# Shaping a minibinder for a Cytophagales pyrophosphokinase

A loop phenylalanine, accompanied by a stretch of helix and the edge of a strand, marks this site on 2-amino-4-hydroxy-6-hydroxymethyldihydropteridine pyrophosphokinase from Cytophagales. Every structure and binding effect described here is inferred by computation, and none is measured.

Target sequence: MHICYLSLGSNLGKKQANLELALQEIKKDVGEVLRISSIYETEAWGIVSQDHYFNIVAEVSTPYFPLDVITKLLAIESRLGRIRDKKWESRIIDIDIIFYENFLITTDNLTIPHPFLEKRNFVLEPLNELNPDFIHPRLRKSIFQLTAECTDASWIKKQ

Starting binder, 65 residues: QTKERVLEVFEAMMAKAKPTLLEKLAKEKGLTGEERKKAAEEIDARYDSYYKEVAATPKPILIVN

Co-folded model of the target and the binder:
Amino acid sequence: MHICYLSLGSNLGKKQANLELALQEIKKDVGEVLRISSIYETEAWGIVSQDHYFNIVAEVSTPYFPLDVITKLLAIESRLGRIRDKKWESRIIDIDIIFYENFLITTDNLTIPHPFLEKRNFVLEPLNELNPDFIHPRLRKSIFQLTAECTDASWIKKQ
Amino acid sequence: QTKERVLEVFEAMMAKAKPTLLEKLAKEKGLTGEERKKAAEEIDARYDSYYKEVAATPKPILIVN
Repeated sequence: MHICYLSLGSNLGKKQANLELALQEIKKDVGEVLRISSIYETEAWGIVSQDHYFNIVAEVSTPYFPLDVITKLLAIESRLGRIRDKKWESRIIDIDIIFYENFLITTDNLTIPHPFLEKRNFVLEPLNELNPDFIHPRLRKSIFQLTAECTDASWIKKQ
Repeated sequence: QTKERVLEVFEAMMAKAKPTLLEKLAKEKGLTGEERKKAAEEIDARYDSYYKEVAATPKPILIVN
């Protein structure tokens, strides 16, 4: 069994219900959800006029190796739907792999640790709640240190 | 880290993961005999496709710390 950290976000519809539905799909298809963070409300990163996100981090125990996990997460996102307005793209749910154990992985379809996680308070704040002592395998800093050093000025509120 | 080495580590990781995955699937779905053998073959086919993806990646990275 392997421990992975997933970032979940929703900015469309019933955001909390969307997160709960995604967690149920993860429990069904990916593995046991050991812990979840509080919900963090955040402004949309990079797109000023979008609705706020609800973001969580989930700690998951999985028997699947990383390429299986990403394949399953993409299928979950697809089943829960995406809105394909090319001008203003919104998604019911986004699910990203932050860490898979302490592995460093790059393939055509997968990069772990998630790139730029140290620049995004909507990843760091929920992750710091769950595991502040976790050491980033490339940056060699704890999540607590990365959160303290993060310069993301985007609005964020723990619900 | 050479591509040959990355592929060796990736194969070893999949070989280690398969027994745990198969046992979990067999238990959850009540698979026995031929059904269990078919499930094992489906895992092998999927893992072969992942191996081919890594082999096709120009500069793959896989470091298990």

The binder's first helix lies against the target's Pro63 to Leu67, including that phenylalanine, Phe65. Its second helix reaches the target's Asp68 and Asn109, and its short strand pairs with the target's Leu104 to Thr106. Each step makes one or two swaps in the template, the best binder so far, and is judged against it.

## T57R/I61W

What does T57R/I61W do to the strength of the complex? It is predicted to weaken it, so the template stays.

The binder's loop residue Thr57 rests on target Thr107 and Asp108, while its strand residue Ile61 lies against target Thr106 and shares a backbone hydrogen bond with it. The variant cannot be placed reliably. Two larger side chains may crowd this edge, but neither can be blamed alone.

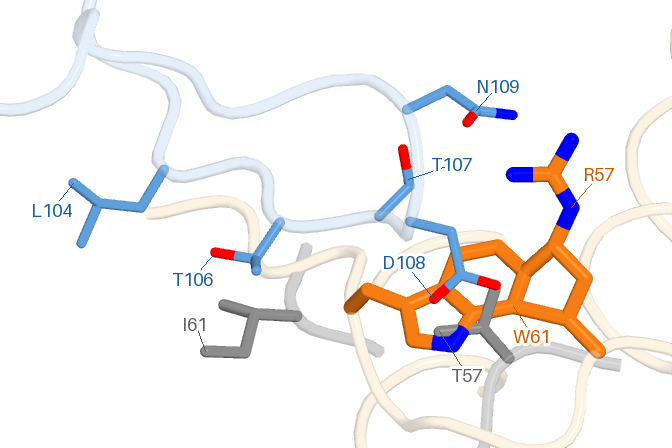
T57R/I61W near target Leu104 and Thr106 to Asn109, with old side chains in gray, new ones in orange and target residues in blue. In every panel, a dashed line is a polar contact in that particular model; the text counts only contacts that most of the models share.

## F10M/M14F

Is it true that F10M/M14F would impair recognition of the target? Yes, modelled recognition suffers, and the pair is dropped.

In the binder's first helix, Phe10 touches target Phe65 and Leu67, and Met14 also meets Phe65. Exchanging them leaves no trustworthy bound arrangement. Since the composition is unchanged, the position of the ring and the flexible chain probably matters more than overall hydrophobicity.

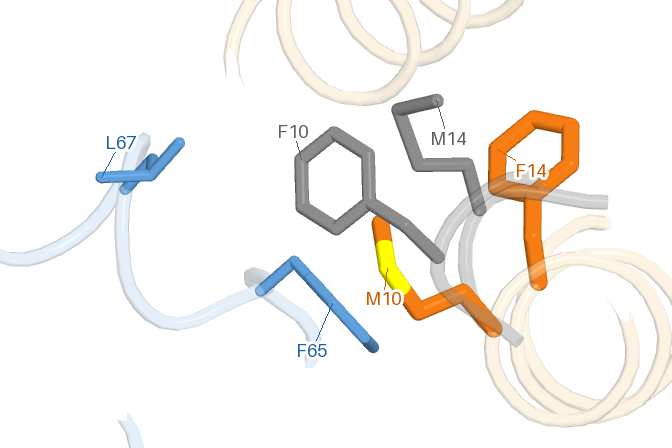
F10M/M14F beside target Phe65 and Leu67.

## L21Q

Does L21Q strengthen or weaken the complex? It is predicted to do neither, and the template keeps Leu21.

This first-helix leucine leans on target Tyr64. Glutamine preserves that contact and adds a hydrogen bond to target Asp68, as does the binder's Tyr47. The new bonds may only repay the cost of taking polar groups out of water.

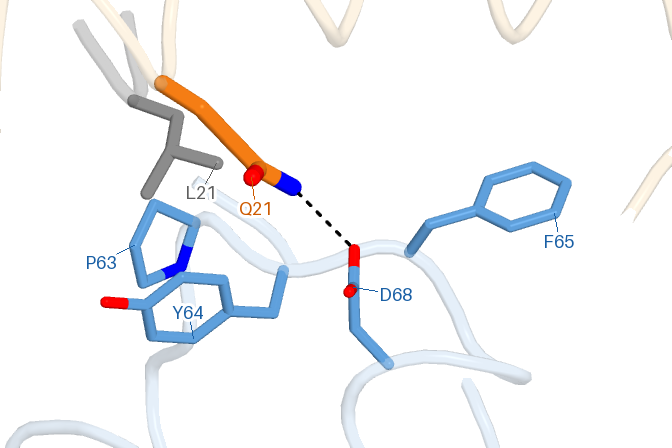
L21Q with target Pro63, Tyr64, Phe65 and Asp68.

## A17M

Should A17M be kept, cut or treated with indifference? Keep it, because computed binding improves. It joins the template.

Ala17, in the binder's first helix, hardly reaches target Pro63. Methionine extends to target His2 and Phe65, suggesting that its long, flexible side chain fills room that alanine leaves empty. Neighbors adjust too: the binder's Leu21 gains target Pro63 and its Lys24 gains target Met1, although its Phe10 loses target Leu67.

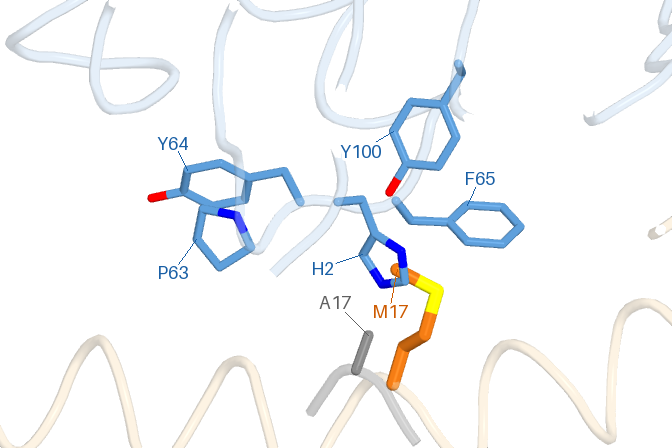
A17M among target His2, Pro63, Tyr64, Phe65 and Tyr100.

## L21F

Is binding lower or higher after L21F? It is predicted to be much lower, so Leu21 stays.

The binder's Leu21 now sits against target Pro63 and Tyr64. With phenylalanine there, no dependable placement emerges. Because glutamine is tolerated at this position, the likely difficulty is the bulk and rigidity of the ring.

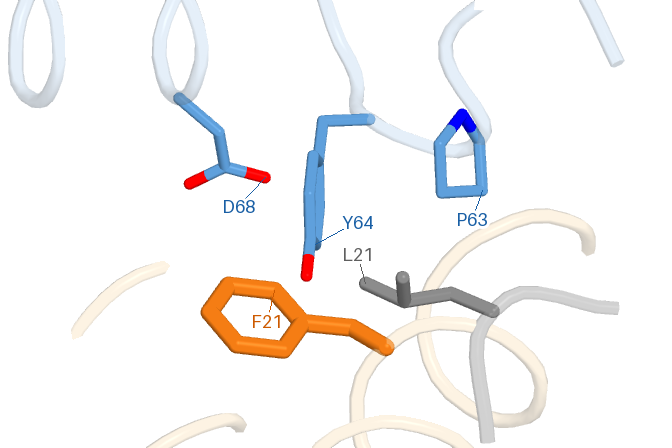
L21F near target Pro63, Tyr64 and Asp68.

## T57I

What does T57I do to the strength of the complex? It greatly weakens the modelled complex and is rejected.

In this template, the binder's Thr57 touches target Thr107 and hydrogen bonds to the backbone of target Asp108. Isoleucine branches similarly but is larger and has no hydroxyl. The variant's bound geometry is uncertain, so a need for a small polar side chain here is an inference.

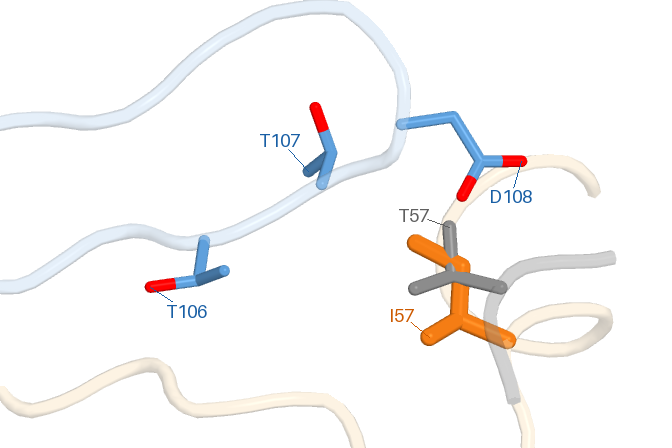
T57I beside target Thr106, Thr107 and Asp108.

## L25F

Would L25F impair recognition of the target? Yes, recognition is predicted to worsen, and the template is unchanged.

Leu25, in the binder's first helix, only grazes target Tyr64, and phenylalanine finds no lasting partner on the target. Meanwhile the binder's Met17 loses target His2 and its Lys24 loses target Met1. The ring may disturb how the helix sits while offering nothing in return.

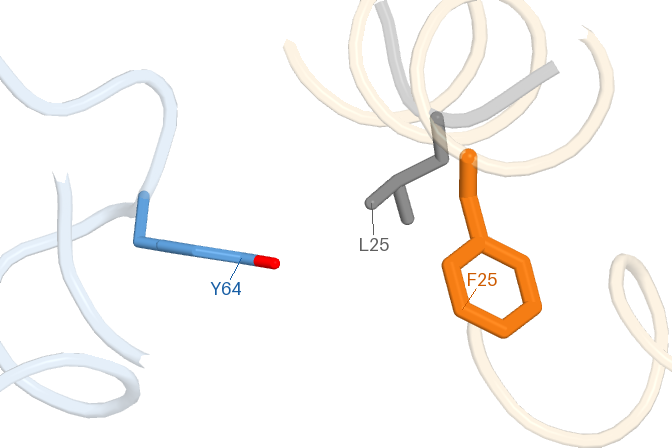
L25F with target Tyr64.

## I61V

Does I61V strengthen or weaken the complex? It strengthens it in the prediction, and Val61 is carried forward.

In the binder's strand, both residues lie against target Leu104 and Thr106 and make the same backbone hydrogen bond to Thr106. Valine is one carbon smaller and equally suited to a strand, but the contacts do not explain the gain.

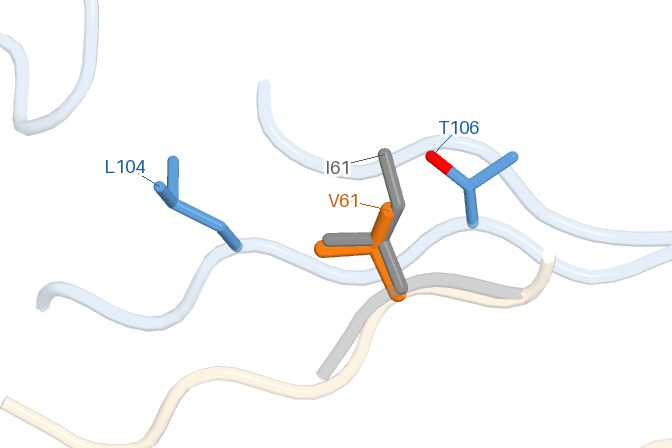
I61V beside target Leu104 and Thr106.

## K24Y

What is the call on K24Y: keep, cut or indifferent? Keep, since predicted binding improves greatly. Tyr24 enters the template.

At this first-helix position, lysine and tyrosine both contact target Met1 and Pro63. A broad ring plausibly covers these nonpolar side chains better than a slender, charged chain does. Elsewhere, the binder's Tyr50 gains a hydrogen bond to the backbone of target Asp68, while its Tyr47 loses a bond to that residue.

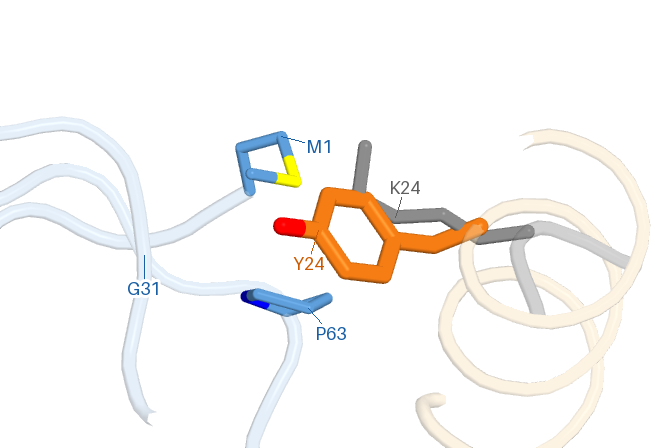
K24Y near target Met1, Gly31 and Pro63.

## Y50D/E53D

Is binding lower or higher after Y50D/E53D? Computed binding is far lower, and neither swap is kept.

Tyr50, in the binder's second helix, contacts target Phe65, Leu67 and Asp68 and hydrogen bonds to both the side chain and backbone of Asp68. Aspartate retains only the Leu67 packing and brings a negative charge close to Asp68. Shortening the binder's Glu53 preserves a hydrogen bond to target Asn109 but loses the one to Thr107. Lost packing and charge repulsion are plausible causes, though the swaps are not separated.

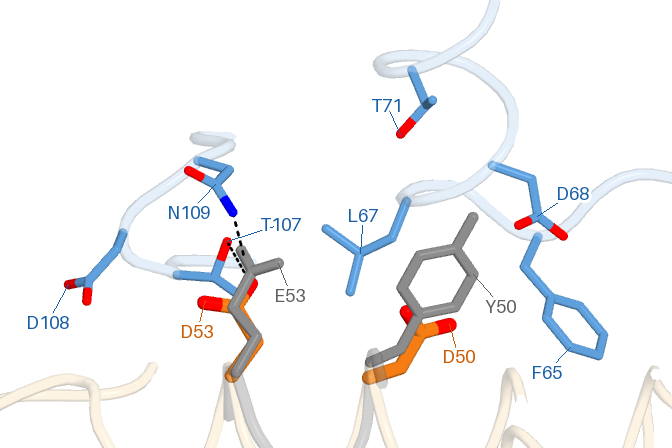
Y50D/E53D with target Phe65, Leu67, Asp68, Thr107 and Asn109.

## Y50L/T57K

What does Y50L/T57K do to the strength of the complex? It is expected to weaken it severely, so the template stands.

The binder's Leu50 reaches only target Leu67, giving up tyrosine's contact with Phe65 and its bonds to Asp68. The binder's Lys57 still touches target Asp108 but loses the backbone hydrogen bond and the Thr107 contact. Either swap could account for the result, as each removes both packing and polar interactions.

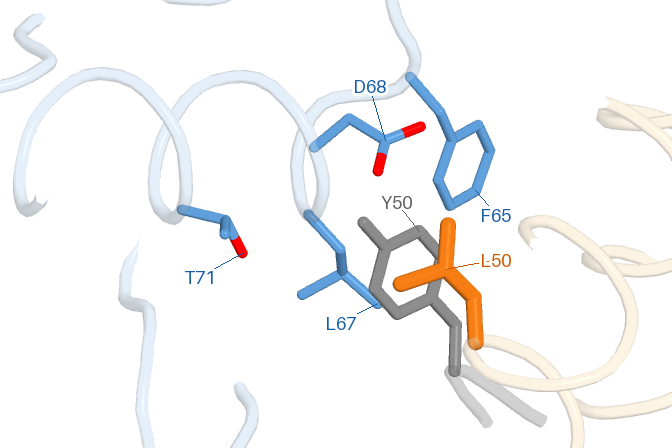
Y50L near target Phe65, Leu67, Asp68 and Thr71.

## I63V/N65D

Is it true that I63V/N65D would impair recognition? No, predicted recognition holds steady, and the template is left as it is.

Like isoleucine, the binder's Val63 rests on target Leu104 and pairs with its backbone. At the binder's tip, Asp65 gives up asparagine's hydrogen bond to the backbone of target Asn102 and scarcely meets that residue. The strand pairing survives, and the terminal bond appears dispensable.

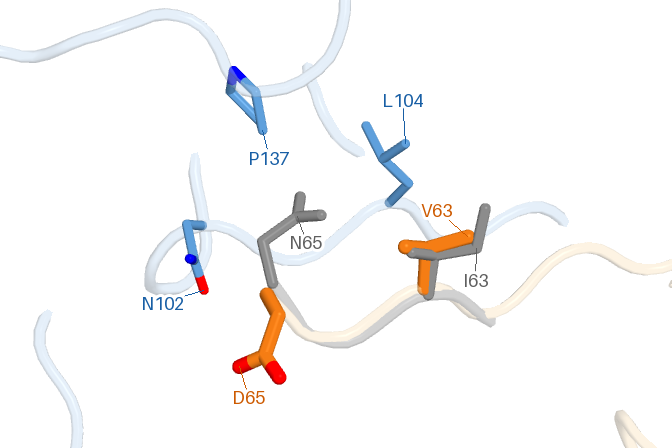
I63V/N65D with target Asn102, Leu104 and Pro137.

## E53I

Does E53I strengthen or weaken the complex? It does neither in the model, so Glu53 remains.

From the binder's second helix, Glu53 hydrogen bonds to target Thr107 and Asn109. Isoleucine forms none of these bonds and merely brushes that stretch. Water may compete so well for these polar groups that the bonds bring little net benefit.

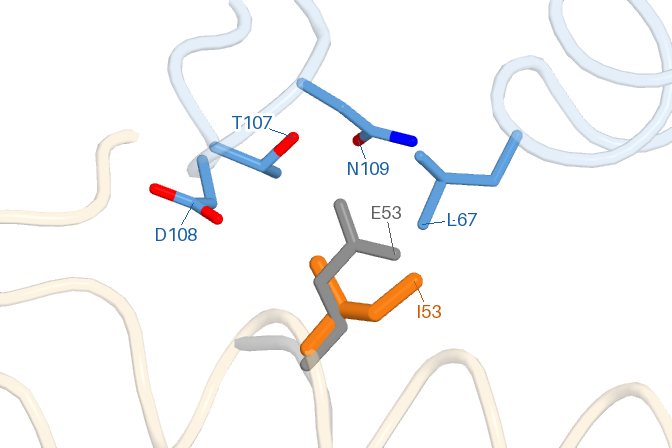
E53I near target Leu67, Thr107, Asp108 and Asn109.

## V61L

Is V61L one to keep, one to cut or a matter of indifference? Indifference, as computed binding is flat. The template retains Val61.

Leucine maintains the backbone hydrogen bond to target Thr106 but loses valine's side-chain contacts with target Leu104 and Thr106. This suggests that those contacts count for little while the strands stay paired.

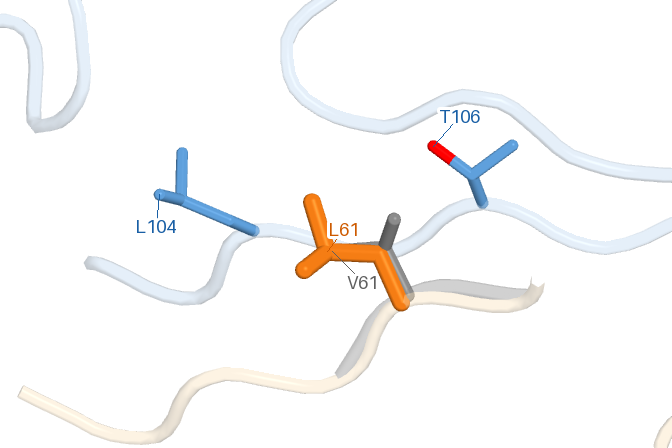
V61L beside target Leu104 and Thr106.

## M13L/V54L

Is binding lower or higher after M13L/V54L? It is predicted to be higher, and both swaps pass into the template.

In the binder's first helix, Leu13 keeps methionine's contacts with target Phe65 and Phe103 but drops Pro66. In its second helix, Leu54 skims target Thr106 and Thr107, where valine skims only Thr107. The binder's Glu53 also gains contact with target Leu67, while its Tyr47 loses target Phe65. These mixed changes offer no clear explanation, and the credit belongs to the pair.

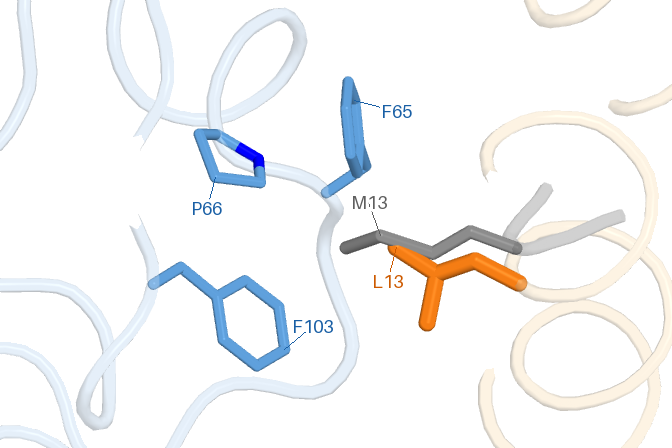
M13L with target Phe65, Pro66 and Phe103.

## E53I/V64A

What does E53I/V64A do to the strength of the complex? Nothing notable is predicted, and the pair is not adopted.

The binder's Ile53 again gives up the hydrogen bonds to target Thr107 and Asn109, along with packing against Leu67 and Asn109. Just past the binder's strand, Ala64 still meets target Phe103 as valine does, so a methyl group may be enough there.

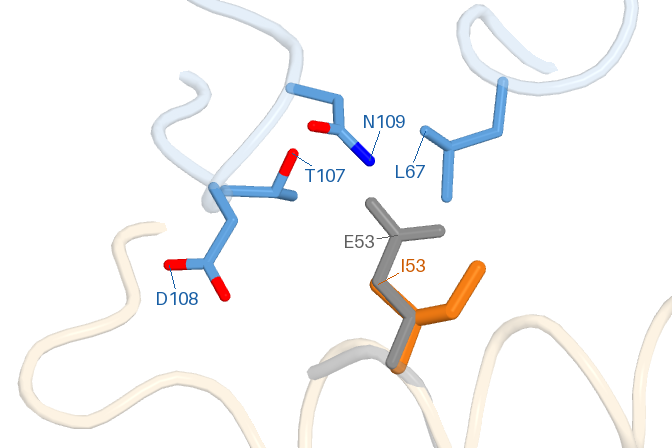
E53I beside target Leu67 and Thr107 to Asn109.

## What the target favors

The best design carries M13L/A17M/K24Y/V54L/I61V, and its predicted binding is far better than that of the starting binder.

Its sequence: QTKERVLEVFEALMAKMKPTLLEYLAKEKGLTGEERKKAAEEIDARYDSYYKELAATPKPVLIVN

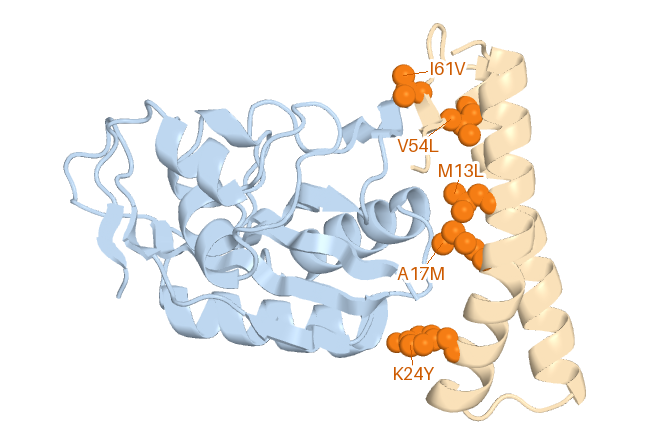
The whole final complex, with the target in pale blue, the binder in pale orange and side chains that differ from the start as orange spheres.

The predictions favor a nonpolar surface around target Phe65, supplied by the binder's Phe10, Leu13, Met14 and the long side chain of Met17. Further along that helix, they favor moderate size at position 21, facing target Pro63 and Tyr64, and tyrosine at 24, covering target Met1 and Pro63.

In the binder's second helix, Tyr50 combines ring packing with hydrogen bonds to target Asp68, which also forms a salt bridge with the binder's Arg46. The tyrosine looks worth preserving, although it is only ever replaced alongside another swap. Threonine is favored at binder position 57, where it bonds to the backbone of target Asp108. Binder positions 61 and 63 should keep their backbone pairing with target Thr106 and Leu104, and a compact residue such as valine suits both. Binder positions 53, 64 and 65 appear more forgiving.

The predictions argue against phenylalanine at binder positions 21 and 25, isoleucine at 57, and exchanging the residues at 10 and 14. Paired swaps also cast doubt on long positive side chains at 57, tryptophan at 61, and leucine or aspartate at 50, where aspartate would face the like charge of target Asp68.